Engineer: The target is a DUF736 domain-containing protein from Sphingobium, and the design is a helical minibinder of 82 residues.

Target sequence: MHIGKFRKVIGGYAGRLQTLSLDLDIRVLPAGRKASATAPDWHVVLARGDARIDVGCGWTRTSDKAGPFIALLLDCPSFSRPLRANLMRSDRNPADHALLWSRSLPRPREAQP

Starting binder: GLREIDDLIEYIRLIRQEAAKGDPAQNALLREILRALRRLRRAEGRASRRDLRRAERLLRRFAREFPGFVTEEEVREFMRSL

Where do they meet?

Analyst: The binder's first helix lies across target strands and loops. The target offers nonpolar surface at V9, I10, G11, L29 and P30, with positive charges at R7, K8, R27 and R52. All structures and outcomes here are computed predictions, unconfirmed by experiment. Each step alters the best design so far, called the template.

Engineer: Binder I15, in helix 1, has no steady target contact. What does the swap I15F do?

Analyst: Predicted affinity decreases, and no reliable pose emerges. The contacts don't explain why.

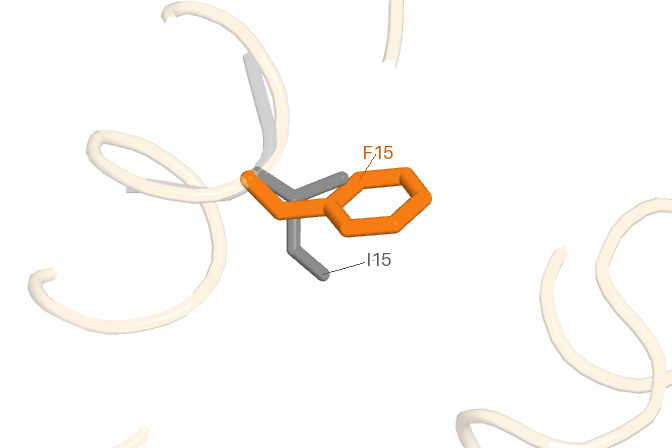
I15F overlaid on the earlier pose, with the old side chain gray, the new one orange, and no target residue (otherwise blue) near enough to draw. Here and below, any dashes link polar atoms that lie close in one sampled model; only those that persist from model to model count as bonds in the text.

Engineer: And D7I/E74Q? Binder D7 forms a salt bridge with target R7 and touches V9 and R27. Binder E74, in helix 4, pairs with target K8 and touches I10.

Analyst: It scores below the template, with its placement uncertain. Removing acids that face positive residues probably hurts, though neither swap can be singled out.

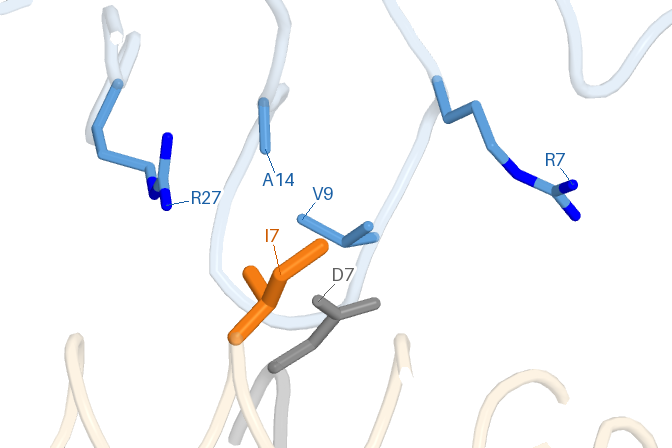
D7I with target R7, V9, A14 and R27.

Engineer: Binder L8 rests against target I10. How does L8V fare?

Analyst: Predicted affinity decreases, and the binder has no clear pose. Valine may be too short to cover I10 unaided.

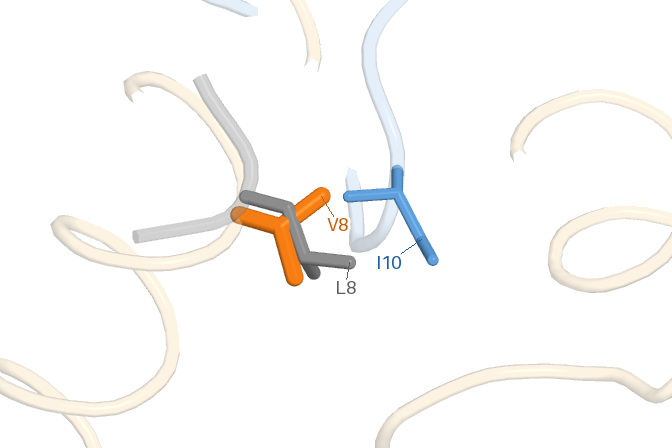
L8V beside target I10.

Engineer: What about F69Y, where a binder loop grazes target G11 and P30?

Analyst: This scores above the start and becomes the template. Y69 lies against target G32, while binder R13 gains a salt bridge to target D50, and binder L14 and Q17 add contacts with target R52. The hydroxyl may suit the exposed backbone of the target loop.

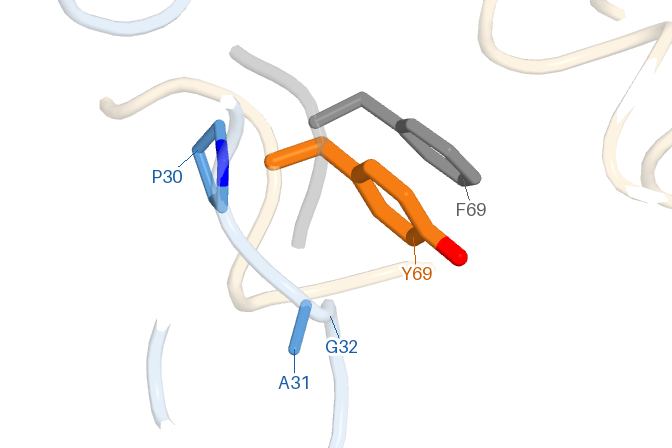
F69Y with target P30, A31 and G32.

Engineer: Suppose L8F enlarges the leucine touching target I10?

Analyst: Predicted affinity is about the same, so L8 stays. The ring also reaches I10, suggesting room for bulk, though binder E74 loses its bridge to target K8.

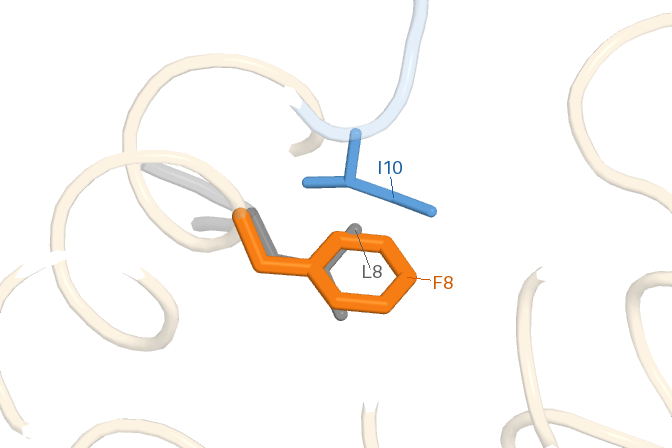
L8F beside target I10.

Engineer: Binder Q17 hydrogen-bonds to the backbone of target D50 and R52. What happens with Q17I?

Analyst: It scores level with the template and isn't kept. Isoleucine lies against target A51 and R52, perhaps offsetting the lost polar contacts with packing.

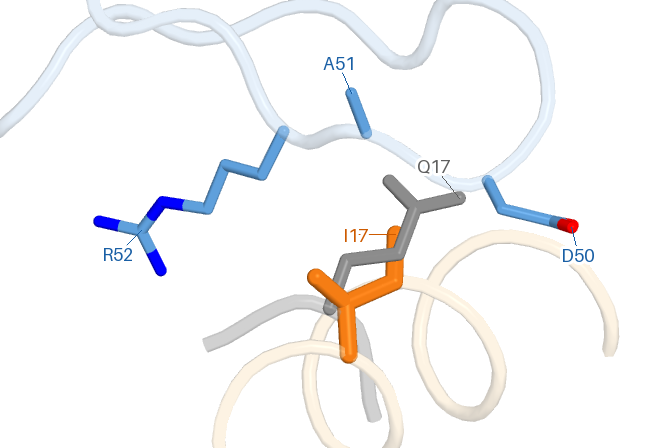
Q17I with target D50, A51 and R52, the old binder overlaid on the new pose.

Engineer: Take E18F/Q26M. Binder E18 hydrogen-bonds to target H43, while binder Q26, in helix 2, has no steady partner on the target.

Analyst: Predicted affinity decreases sharply, leaving no dependable pose. This step alone can't separate the two swaps.

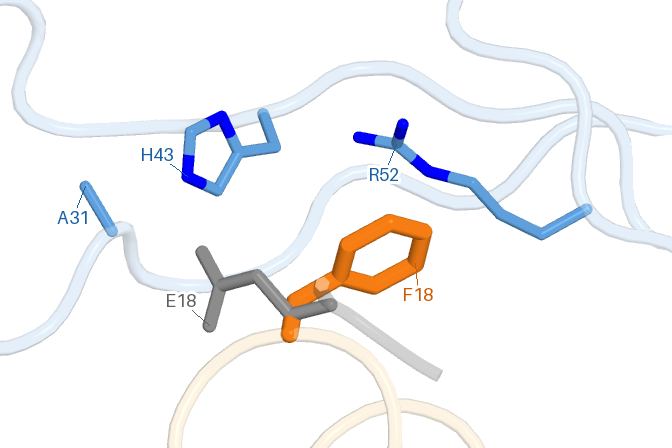
E18F with target A31, H43 and R52.

Engineer: Binder R3 sits against target R7, a like charge. Does R3K matter?

Analyst: The two designs score about equally, and R3 stays. Lysine still touches R7 and is still positive, which likely explains the tie.

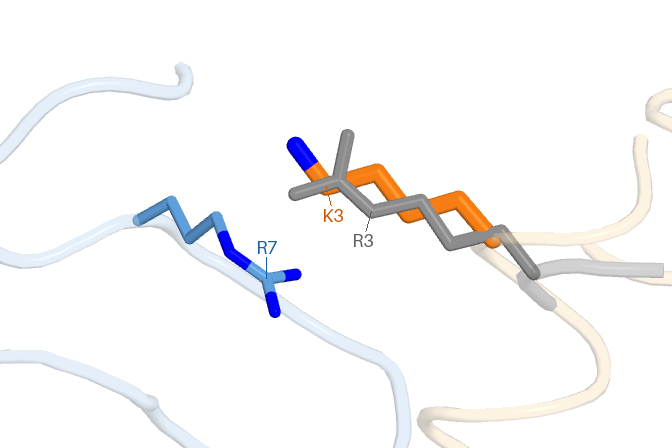
R3K beside target R7.

Engineer: And E18F alone, replacing the glutamate bonded to target H43?

Analyst: It scores far below the template, again without a trustworthy pose, so the damage doesn't require Q26M. A bulky nonpolar ring probably fits poorly beside target H43 and R52.

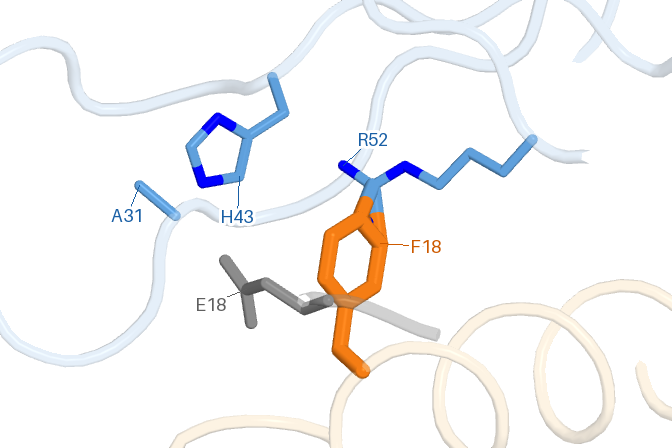
E18F near target A31, H43 and R52.

Engineer: Binder I15 now brushes target R52. What comes of I15Y?

Analyst: Predicted affinity increases, and Y15 joins the template. It covers target G11, L29 and P30 and hydrogen-bonds to the G11 backbone. Phenylalanine cannot make that bond, which may explain the contrast, although I15F sits in an earlier template.

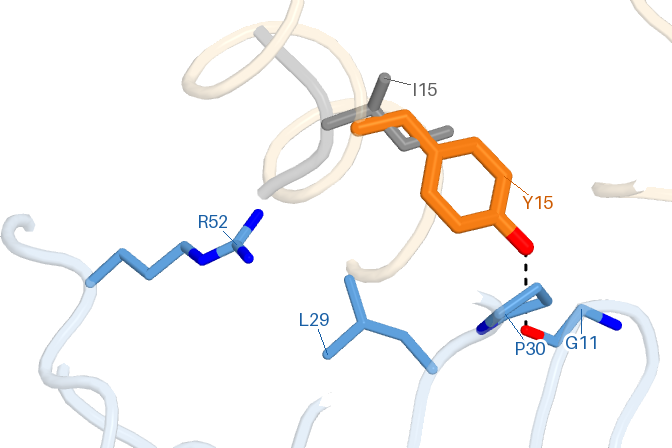
I15Y with target G11, L29, P30 and R52.

Engineer: How about R3E/Y69F? Binder R3 touches target R7, and binder Y69 touches target G32.

Analyst: The pair scores far below the template and has no convincing pose. An acid facing R7 sounds attractive, but its effect is entangled with the loss of the tyrosine hydroxyl.

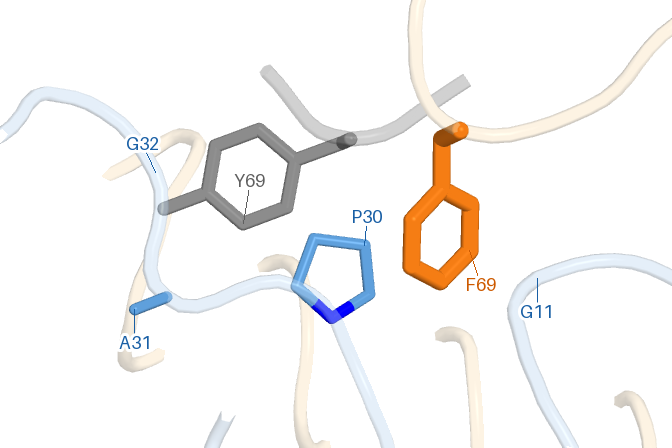
Y69F with target G11, P30, A31 and G32.

Engineer: Binder E74 still pairs with target K8 and touches I10. What does E74S do?

Analyst: Predicted affinity decreases steeply, and the placement becomes unreliable. Serine presumably lacks both the charge and the reach for those contacts.

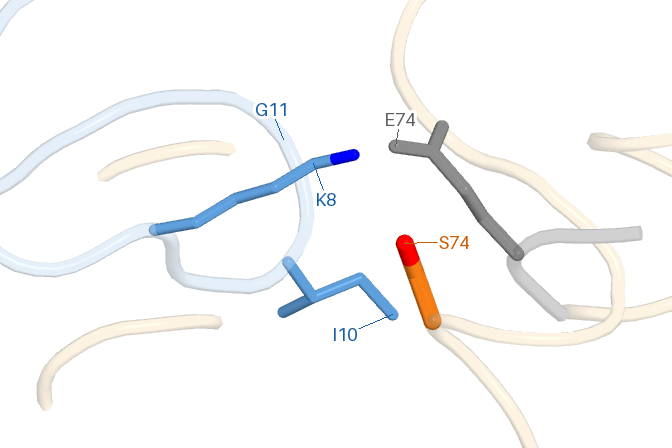
E74S with target K8, I10 and G11.

Engineer: And Y69F by itself, changing the ring against target G32?

Analyst: That scores far below the template. F69 only skims target G11, and binder Y11 loses contact with target V9 and G12. The hydroxyl seems to help seat the binder, though no specific hydrogen bond explains it. Its loss could also account for the R3E/Y69F result.

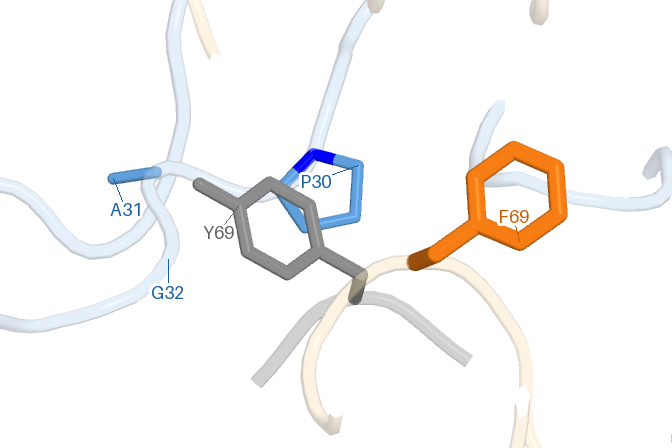
Y69F near target P30, A31 and G32.

Engineer: Consider Y11T/Q17I. Binder Y11 touches target V9, G11, G12, R27 and L29 and bonds to the Y13 backbone. Binder Q17 touches target R52 and bonds to its backbone.

Analyst: Predicted affinity increases greatly, and both swaps carry forward. T11 touches target G11 and hydrogen-bonds to R27, I17 leans on target R52, and binder L14 reaches target L29. A smaller residue at 11 may let the helix settle better. The earlier tie for Q17I points toward Y11T, but the template differs, so the credit stays shared.

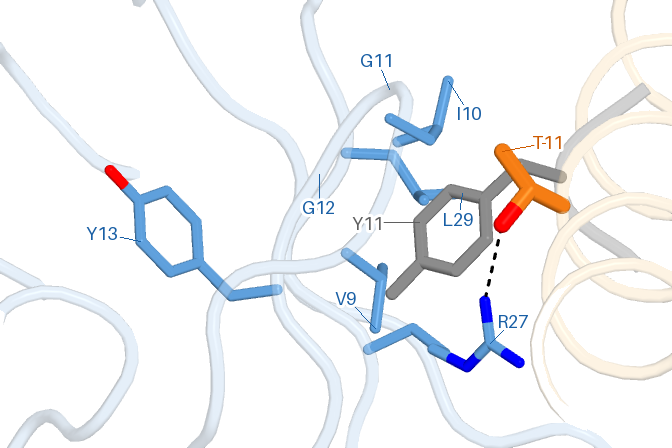
Y11T with target V9, I10, G11, G12, Y13, R27 and L29.

Engineer: Binder E18 now lies against target R52, near the like-charged D54. What about E18D?

Analyst: It scores below the template. Aspartate keeps the charge but holds no steady target contact, so length probably matters.

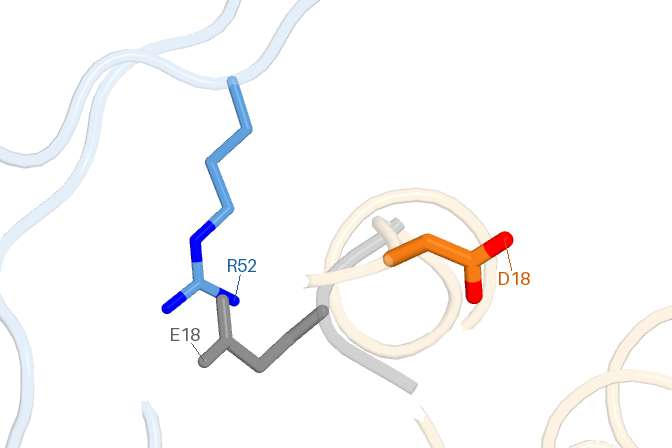
E18D beside target R52.

Engineer: What if Y69L replaces the tyrosine resting on target G32?

Analyst: Predicted affinity decreases. Leucine touches target P30 and G32, but binder Y15 loses its packing against target G11 and P30. Simply reaching G32 appears insufficient to replace tyrosine.

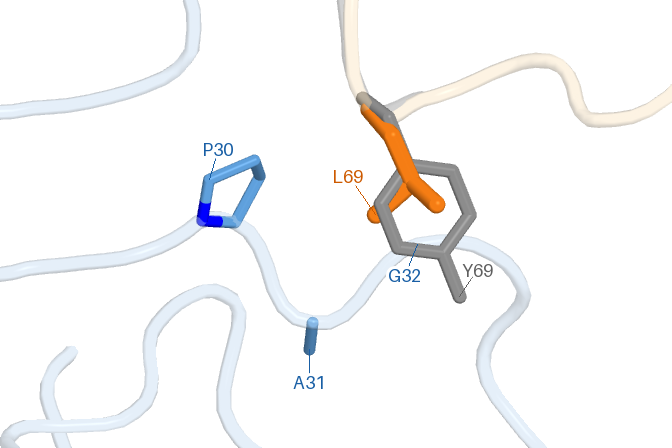
Y69L with target P30, A31 and G32.

Engineer: How does D7Q/G68W fare? Binder D7 pairs with target R7 and touches V9, while binder loop residue G68 grazes target P30 and G32.

Analyst: It lands far below the template. W68 meets target G32 and R33, but Q7 only brushes target V9 and R27. The lost salt bridge is a plausible cause, though replacing a flexible glycine could also hurt.

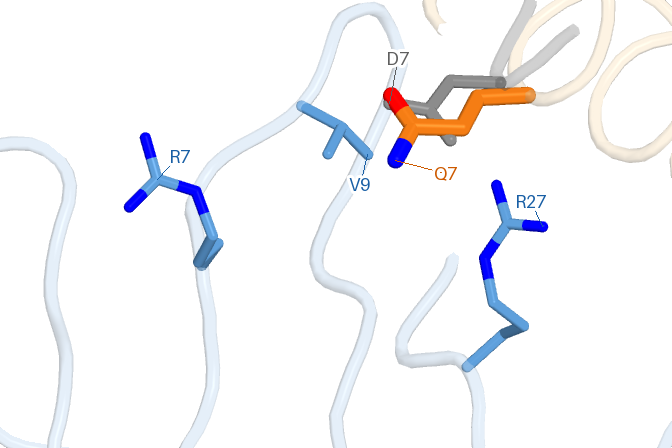
D7Q with target R7, V9 and R27.

Engineer: And L8A/I12F? Binder L8 touches target I10, whereas binder I12 has no steady target contact.

Analyst: Predicted affinity increases, and the pair enters the template. A8 hardly reaches target I10, F12 now covers it, and binder T11 bonds to its backbone. Binder E18 also gains a salt bridge to target R52. Unlike L8V, this step supplies a replacement contact, which may be why a small residue at 8 is tolerated.

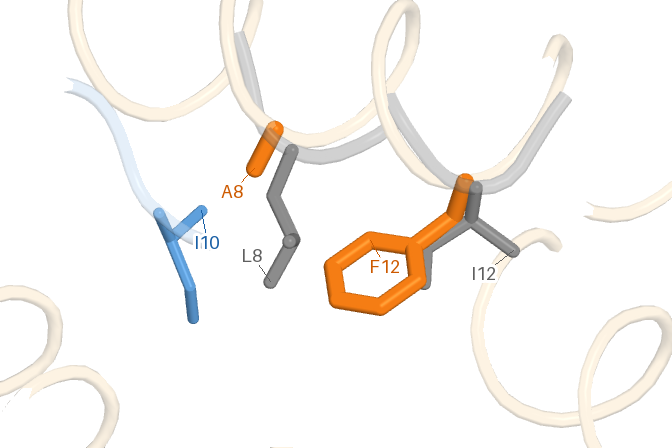
L8A/I12F around target I10.

Engineer: What about Y15L/V70F? Binder Y15 bonds to target G11 and covers L29 and P30, and binder V70 touches target I10.

Analyst: Predicted affinity is essentially unchanged, so the template stands. L15 keeps only target L29, while F70 covers target I10 and G11. The new ring may compensate for the missing tyrosine.

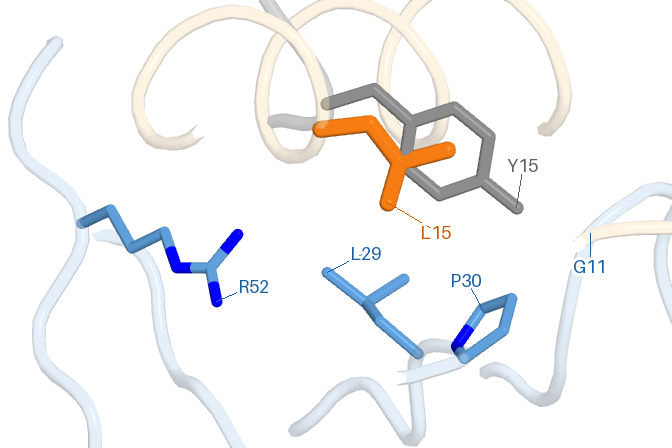
Y15L with target G11, L29, P30 and R52.

Engineer: Which design ranks highest overall?

Analyst: The one carrying L8A/Y11T/I12F/I15Y/Q17I/F69Y. It scores far above the start, with a confidently predicted interface.

Final binder: GLREIDDAIETFRLYRIEAAKGDPAQNALLREILRALRRLRRAEGRASRRDLRRAERLLRRFAREFPGYVTEEEVREFMRSL

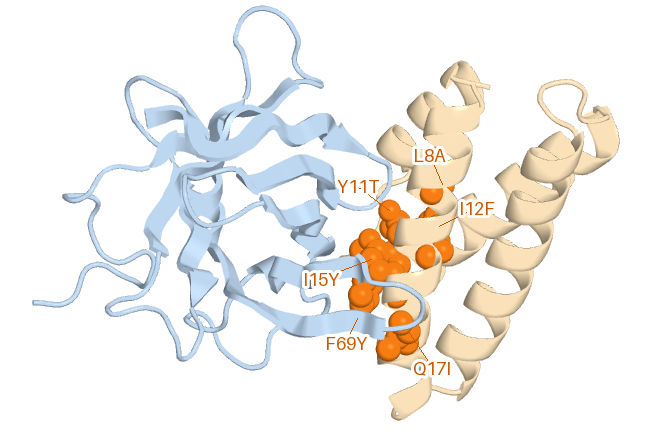
The final complex, with the target pale blue, the binder pale orange and side chains changed from the start as orange spheres.

Engineer: So what does this target want from a binder?

Analyst: The predictions favor acids facing its positive residues: binder D7 at target R7, binder E74 at target K8, and binder E18 at target R52. They also favor nonpolar cover for target I10, supplied here by binder F12, V70 and F78.

Along helix 1, the preferred arrangement has a small, polar T11 bonding to target R27, nonpolar L14 and I17 against target R52, and Y15 spanning target G11, L29 and P30, although leucine at 15 serves about as well when paired with F70. In the binder loop, tyrosine at 69 outranks both phenylalanine and leucine.

The predictions argue against removing those acids, making binder position 18 shorter or aromatic, dropping the hydroxyl at 69, or shrinking position 8 without another side chain to cover target I10.